Reading a loop-rich patch on a bacterial acetyltransferase, one swap at a time

The target is a galacturonic acid acetyl transferase from Streptococcus, possibly just one domain of it. The binding site is built from loops, and it poses a mixed problem: greasy and aromatic side chains sit beside exposed backbone groups that want hydrogen-bond partners. A binder has to cover the first without burying the second unsatisfied. The structures here are computed models, and whether a swap strengthens, weakens or preserves binding was also judged by computation, not measured.

Target sequence: MNKYFRAIIDFPTALIKTSFFKIYRFKSFKSSILSFMSPYSELTVDRGAKVIIGKNFRQRSQSRIRVRNGGELRVGKNISLNHGCMIVSREKIVIGDDVQFGPNVFLYDHDHDYKTEGGISSGKYKTSPIIIEKDVWLGAGTIVLRGTKIGAGSVVAAGSVIKGCFPRNSLIYQPKETNVRVHNINSV
Starting binder, 65 residues: MRERRRELREIIAAYLERYRDNPRAQRMLRRFKRLLDAAMAEATLKEADDLLRIARETVRGFFDD

A model of the two together, with the target as the first chain:
């Protein structure tokens, strides 16, 4: 995509979206005017949410931010949400400066609380904060589960599903093994 | 082992060249290289193959555009 196209389209789009929330969520939504957002991206800030977005923020196509009631999202400087990224906060997600997002990275600080009355249909969630410190690289397709803390300068290999606390300057990757069973099935 | 280390260096070098005019990419790729080199120094052959795989997979999606 031409960089002039991004400046001509994505800057005004971000100005419109953020101005909307600065009006309707004026006590709980803060952002820098220097922002760029694809028209095909989503920024949703529910009543009771708290959002702070740092300078030079970019949101690419099909990326989505949803901060629900009671949720908090803090985004540092120079963050670009790559294509297809998803951030859903119901408690707290903190992203440090200069974190690099590969495409299709998912951050969820919650899970359905299936053990409560009504099960998954109850709409109740278990939550735990996600903290991603500065200079972390989240490889393409990474899913960061609730309660995860990733120390500064770490690299998460593409395709990881991670939960836990990882010290700074970690190389985080998971062994992968493909198991195959071939079955002779007469009725397909 | 020497073959796997050479291959790893070639992968990172190719991306450092591709993004030579991008200071952010330079910082991230060089940090990744340092982490990979440290892990490779202690790796078995199987672990070295895993490190090569994750290096290729991770740099491929490093930057859009």
């Amino acid at each position: 995509m031409n960089k002039y196209f991004r400046a001509i389209i994505d800057f005004p789009t971000a100005l419109i979206k953020t101005s909307f929330f600065k009006i309707y969520r004026f006590k709980s939504f803060k952002s820098s005017i220097l922002s760029f957002m694809s028209p095909y991206s989503e920024l949703t800030v529910d009543r009771g949410a708290k959002v702070i977005i740092g300078k030079n923020f970019r949101q690419r196509s099909q990326s989505r931010i949803r901060v629900r009631n009671g949720g908090e999202l803090r985004v540092g400087k120079n963050i670009s949400l790559n294509h297809g990224c998803m951030i859903v906060s119901r408690e707290k997600i903190v992203i440090g400066d200069d974190v690099q997002f590969g495409p299709n990275v998912f951050l969820y600080d919650h899970d359905h609380d299936y053990k409560t009355e009504g099960g998954i249909s109850s709409g109740k969630y278990k939550t735990s904060p996600i903290i991603i410190e500065k200079d972390v690289w989240l490889g393409a397709g990474t899913i960061v589960l609730r309660g995860t803390k990733i120390g500064a300068g770490s690299v998460v290999a593409a395709g990881s599903v991670i939960k836990g606390c990882f010290p700074r300057n970690s190389l985080i990757y998971q062994p992968k093994e493909t198991n195959v069973r071939v079955h002779n099935i007469n009725s397909v | 082992m020497r073959e796997r280390r050479r291959e790893l260096r070639e992968i990172i070098a190719a991306y450092l060249e591709r993004y030579r005019d991008n200071p952010r990419a330079q910082r991230m790729l060089r940090r990744f290289k340092r982490l990979l080199d440290a892990a490779m120094a202690e790796a078995t052959l199987k672990e070295a193959d895993d490190l090569l795989r994750i290096a290729r997979e991770t740099v491929r999606g490093f930057f859009d555009d």

On the target, W137, V155, A157, L171 and Y173 supply most of the greasy surface, Q100 and N169 add polar side chains, and D98 and K176 carry opposite charges. The binder meets them with its helices 2 and 3. Each mutant below is compared with the working design, meaning the best predicted binder so far.

1. The first mutant carries F62I. F62, on the binder's helix 3, rests against the target's Q100 and W137. Predicted binding after F62I is about the same, so the working design stays as it was. I62 keeps both neighbors and adds F101 and G102, while its own backbone hydrogen-bonds to N82. One greasy side chain replaces another, which probably explains the small effect.

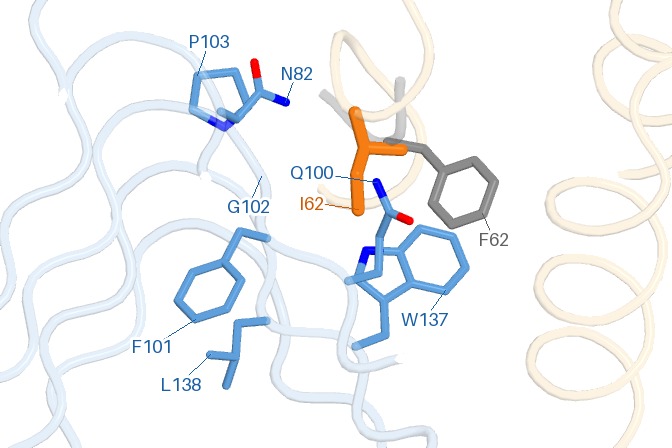
The F62I swap near target residues N82, Q100, F101, G102 and W137, with the old side chain in gray, the new one in orange and the target in blue. In every panel, a dashed line is a polar contact in that particular model; some don't hold up in repeat predictions, and the text doesn't count them.

2. Next is F32L. F32, on helix 2, touches W137, V155 and L171 of the target. As long as F32L is included, the binder is predicted to outbind the running best, and L32 is carried forward. The contacts don't explain why: L32 keeps only W137, and the binder's R24 gives up its salt bridge with the target's D98 while settling against Q100.

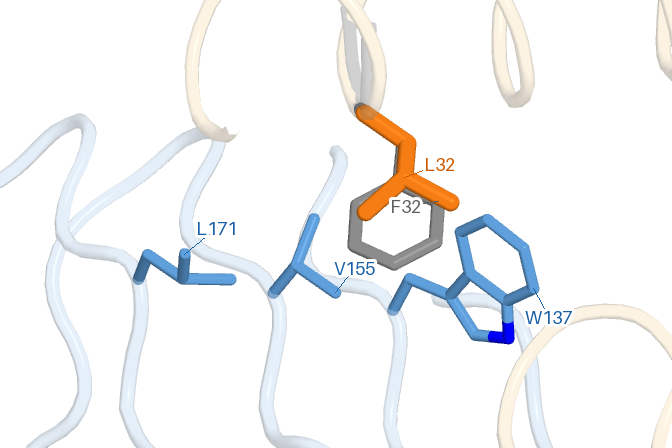
The F32L swap beside target residues W137, V155 and L171.

3. This mutant joins R31Q + I54A. On helix 2, R31 lies against the target's G153; on helix 3, I54 covers A157, L171 and Y173. Incorporating R31Q + I54A is predicted to boost affinity, and both swaps enter the working design. Q31 hydrogen-bonds to the backbone of G153 and to N169, while A54 only grazes A157 and Y173. The binder's D50 now reaches Y173 and P175. Q31's new hydrogen bonds may help, but the pair can't be separated here.

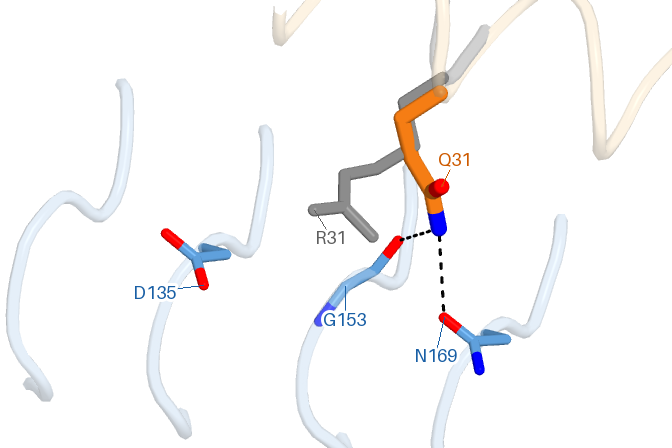
The R31Q swap near target residues D135, G153 and N169.

4. Two neighbors on helix 3 change together: E57W + T58V. E57 has only a marginal contact with the target's A158, whereas T58 touches W137 and hydrogen-bonds to the backbone of A158. The predicted outcome of E57W + T58V for engagement of the target is a large loss, and neither swap is kept. W57 gains almost nothing. V58 covers W137, V155 and A157, but its side chain can't form hydrogen bonds, a likely part of the cost.

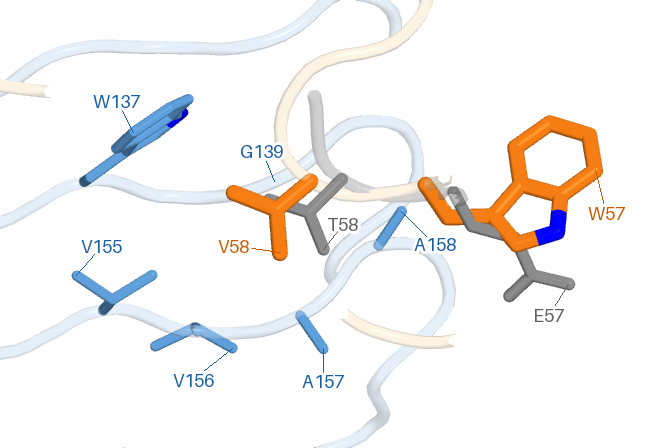
The E57W and T58V swaps near target residues W137, V155, A157 and A158.

5. T44G alters the loop before helix 3, where T44 has no steady contact with the target. Predicted binding after T44G is about the same, and T44 stays. G44 doesn't touch the target either, which fits the flat result. The binder's E47 does pick up a hydrogen bond to Y173, with no visible benefit.

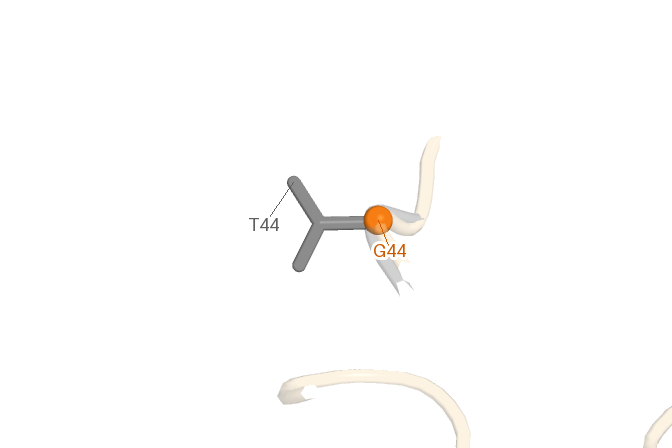
The T44G swap, with no target residue close enough to be drawn.

6. Here L32M + D50F arrive together. L32 touches the target's W137, and D50, on helix 3, sits against Y173 and P175. As long as L32M + D50F is included, the binder is expected to underperform the running best, so both are dropped. M32 adds V155, F50 keeps P175 but leaves Y173, and the binder's K46 forms a salt bridge with the target's E177. Losing D50's negative charge at an edge that includes the basic K176 may hurt, though the pair hides which swap matters.

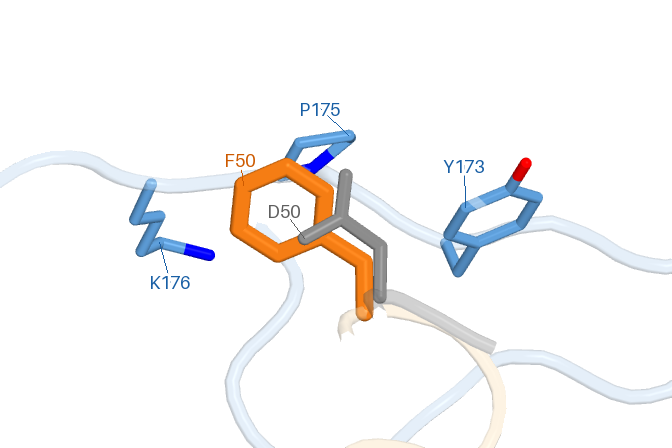
The D50F swap near target residues Y173, P175 and K176.

7. The next pair is R24N + T58A. R24, on helix 2, hydrogen-bonds to the target's Q100, and T58 contacts W137 and the backbone of A158. Incorporating R24N + T58A is predicted to reduce affinity by a wide margin, and both are discarded. N24, shorter and uncharged, has no steady contact; A58 only skims W137 and V155. Two side chains that held polar contacts have lost them, a plausible reason for the size of the drop.

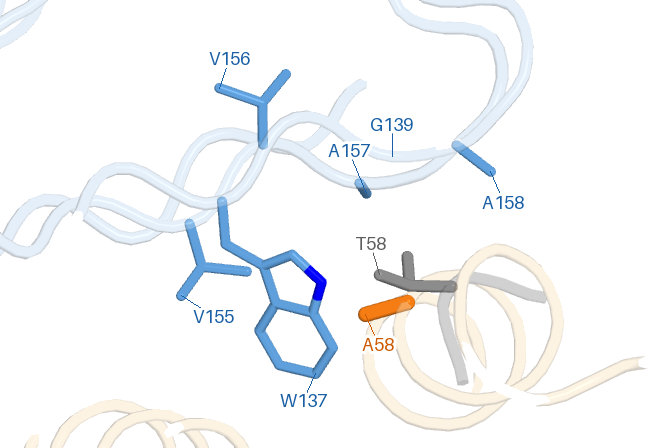
The T58A swap near target residues W137, V155, A157 and A158.

8. A54L is tested alone. A54 makes slight contact with the target's A157 and Y173. The predicted outcome of A54L for engagement of the target is a loss, and A54 remains. L54 actually gains contact, covering A157, L171 and Y173, while D50 comes away from Y173. More greasy contact doesn't pay here; perhaps the larger side chain crowds its surroundings.

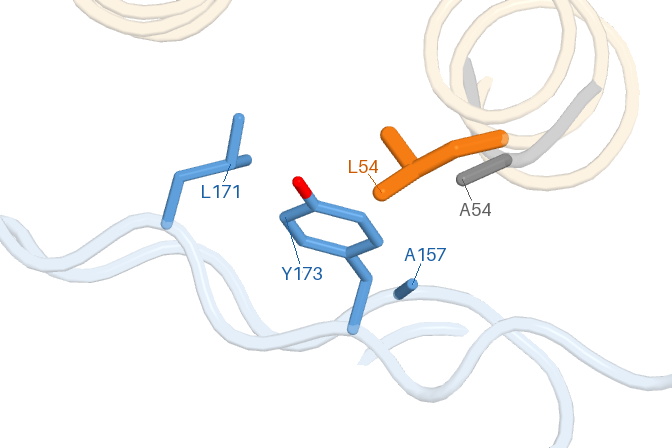
The A54L swap near target residues A157, L171 and Y173.

9. L32F + A54H changes both helices. L32 touches the target's W137, and A54 brushes A157 and Y173. Predicted binding after L32F + A54H is weaker, so the working design is unchanged. F32 reaches W137, V155 and L171, and H54 covers A157 and Y173 and hydrogen-bonds to the backbone of Q174. D50, however, loses both Y173 and P175. The bulk of H54 may be displacing it, but the swaps came as a pair.

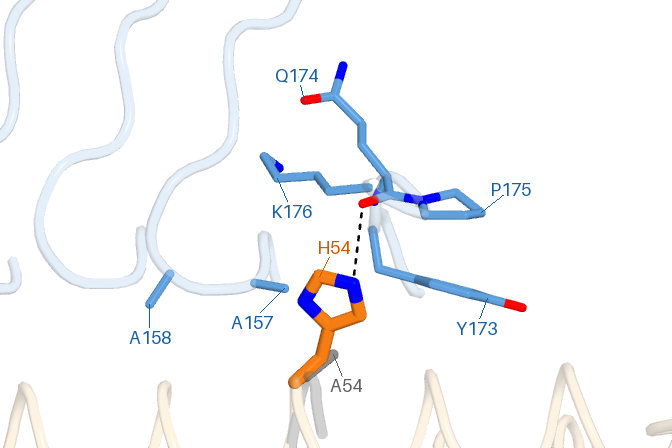
The A54H swap near target residues A157, Y173, Q174 and P175.

10. Four swaps come together: L32F + L52I + F62Q + D65H. L32 touches the target's W137; F62 covers Q100, F101, G102 and W137; L52 and D65 have no steady contact. As long as L32F + L52I + F62Q + D65H is included, the binder is predicted to outbind the running best, and all four are carried forward. F32 covers W137, V155 and L171. Q62 hydrogen-bonds to the backbones of F101 and G102 and to W137. I52 and H65 still touch nothing. A polar side chain plausibly suits this loop, though no single swap can claim the gain.

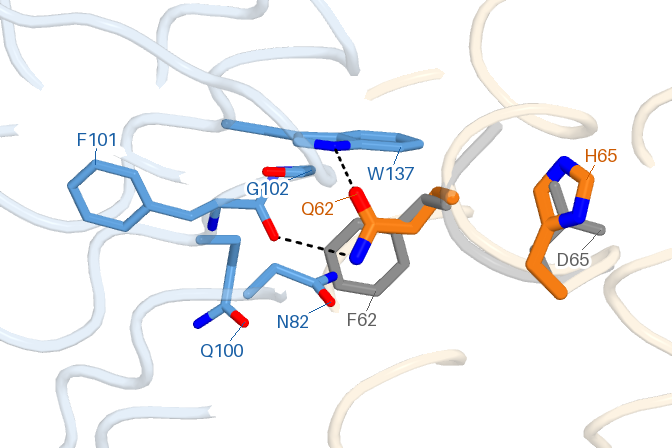
The F62Q and D65H swaps near target residues Q100, F101, G102 and W137.

11. I12M + M28R follows. I12, on helix 1, has no steady contact, while M28, on helix 2, lies against the target's Q100 and W137. Incorporating I12M + M28R is predicted to reduce affinity, and neither is kept. R28 holds its old neighbors and hydrogen-bonds to the backbones of D98 and D135. Meanwhile R24 loses its packing against Q100, and Q31 trades its bond to N169 for one to the backbone of D135. Those losses may outweigh the gains.

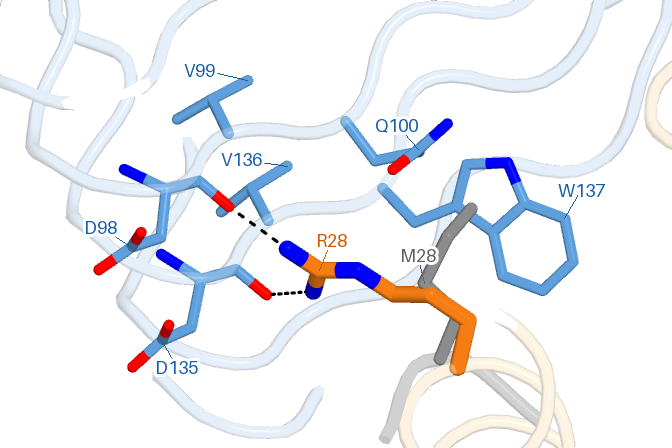
The M28R swap near target residues D98, Q100, D135 and W137.

12. L51I is a small change on helix 3, where L51 covers the target's Y173. The predicted outcome of L51I for engagement of the target is no real change, and L51 stays. I51 still covers Y173. The two side chains are equally greasy and similar in size, which likely explains the tie.

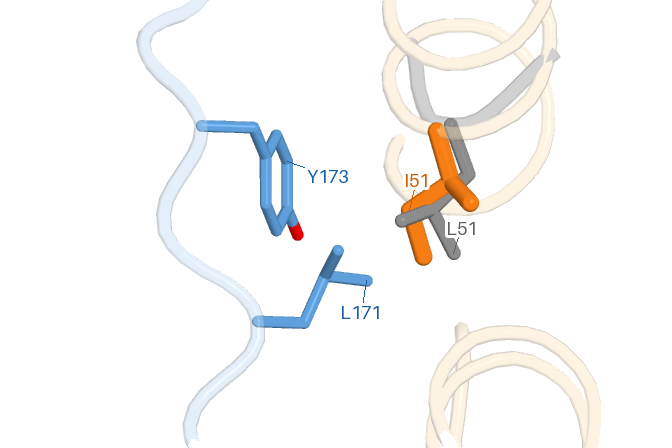
The L51I swap near target residues L171 and Y173.

13. D50E lengthens an acidic side chain that touches the target's Y173 and P175. Predicted binding after D50E is about the same, and D50 is retained. E50 keeps P175 but not Y173. The negative charge survives, which may be why little changes.

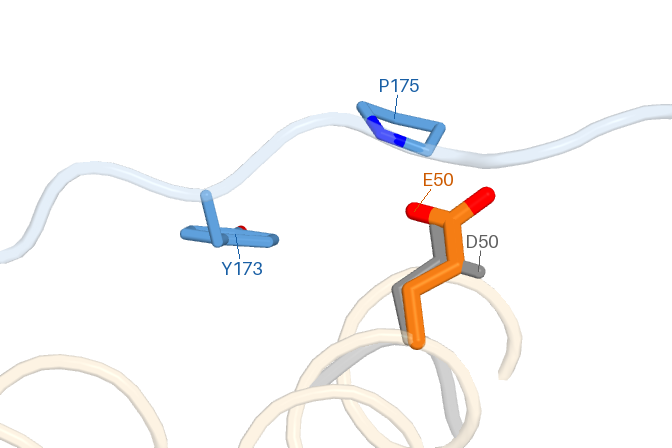
The D50E swap near target residues Y173 and P175.

14. This mutant combines M28I + L51A + T58Q + G61S. On the target, M28 touches Q100 and W137, L51 covers Y173, T58 meets W137, A157 and the backbone of A158, and G61 grazes P103 and A140. As long as M28I + L51A + T58Q + G61S is included, the binder is expected to underperform the running best, and none is kept. I28 holds its contacts, and Q58 adds a hydrogen bond to the backbone of V156. S61 still makes only marginal contact. A51 is too small to keep Y173, one possible cause among four swaps.

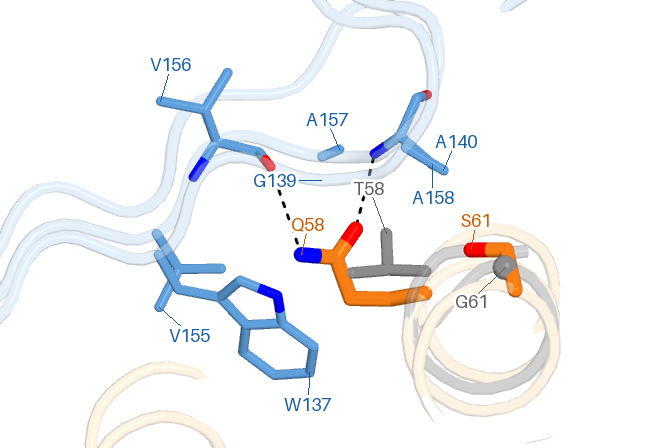
The T58Q and G61S swaps near target residues W137, A140, V156, A157 and A158.

15. L35I stands alone. L35, on helix 2, touches the target's V155, N169 and L171. Incorporating L35I is predicted to reduce affinity, so L35 stays. I35 loses N169, Q31 loses its hydrogen bond there, and F32 and L36 both come away from L171. The change in side-chain shape seems to disturb its neighbors, weakening the greasy contact around L171.

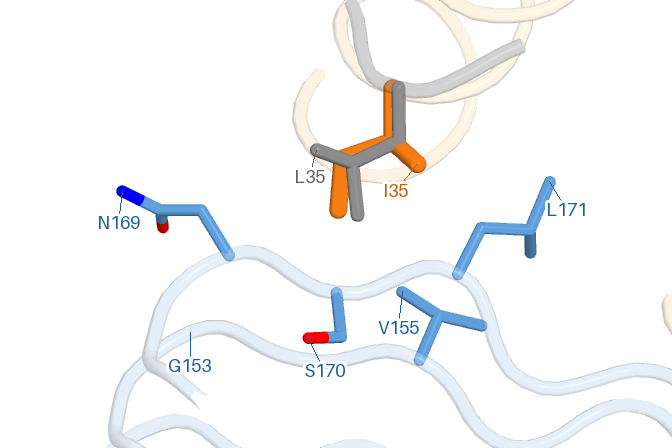
The L35I swap near target residues V155, N169 and L171.

16. L36M + T58A pairs the two helices. L36 rests on the target's L171, and T58 holds W137, A157 and the backbone of A158. The predicted outcome of L36M + T58A for engagement of the target is a large loss, and both are rejected. M36 still reaches L171, but A58 keeps only W137. Alanine's side chain can't replace threonine's hydrogen bond, a likely contributor.

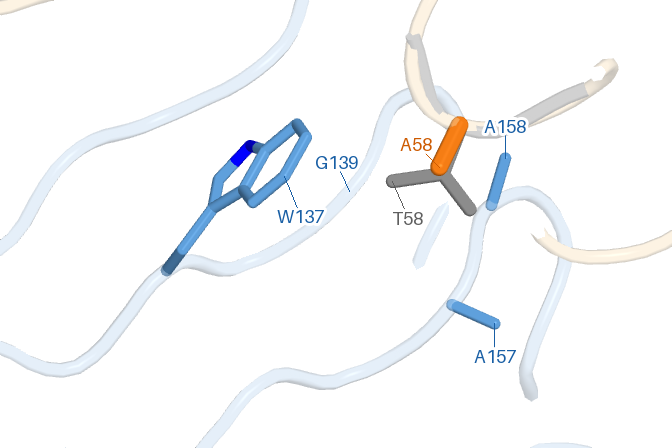
The T58A swap near target residues W137, A157 and A158.

17. The last mutant carries R24K + L35F + D50E + E57K. R24 hydrogen-bonds to the target's Q100, L35 covers V155, N169 and L171, D50 touches Y173 and P175, and E57 skims A158. Predicted binding after R24K + L35F + D50E + E57K is far weaker, and the working design stands. K24 still touches Q100 but loses the hydrogen bond. F35 adds S170, E50 keeps only P175, and K57 settles against A158. Q31 also loses its bond to N169. These polar losses may contribute, but four swaps blur the cause.

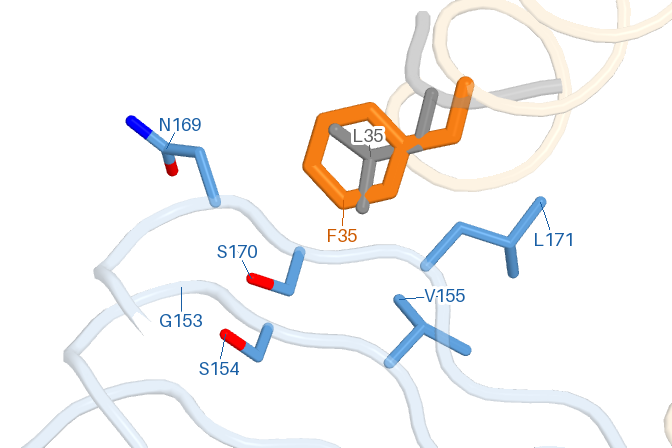
The L35F swap near target residues V155, N169, S170 and L171.

The best design is therefore the one reached with the tenth mutant. It differs from the start by R31Q, L52I, I54A, F62Q and D65H, with F32 back in its original place, and it is predicted to bind far better than the starting binder.

Final binder sequence: MRERRRELREIIAAYLERYRDNPRAQRMLRQFKRLLDAAMAEATLKEADDLIRAARETVRGQFDH

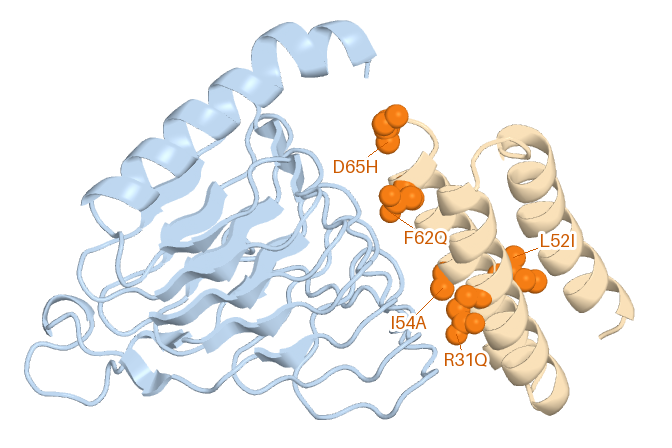
The whole final complex, with the target in pale blue, the binder in pale orange and the side chains that differ from the start as orange spheres.

What does this target want from a binder? The predictions favor a greasy strip on helix 2, from M28 through F32, L35 and L36, facing W137, V155 and L171. Leucine is the safest choice at 35, since isoleucine alone is predicted to cost binding. Position 32 is less settled: leucine beat phenylalanine early on, yet phenylalanine returned within a winning group. On helix 3, position 51 needs a greasy side chain for Y173, and leucine or isoleucine serves equally well.

Polar side chains belong between these contacts. Glutamine at 31 and 62 fits the predicted gains, meeting G153 and N169 at one end and F101, G102 and W137 at the other, though both arrived alongside other swaps. R24 and T58 look worth keeping: every mutant that changed either one is predicted to be weaker, though never with that swap alone. At position 50 an acid is favored, and aspartate and glutamate come out level.

The main thing to avoid is filling space for its own sake. Position 54 favors a small alanine, and leucine there makes more contact yet is predicted to bind less well. Nor does an added hydrogen bond guarantee a gain, so each new contact has to be weighed against what its neighbors give up.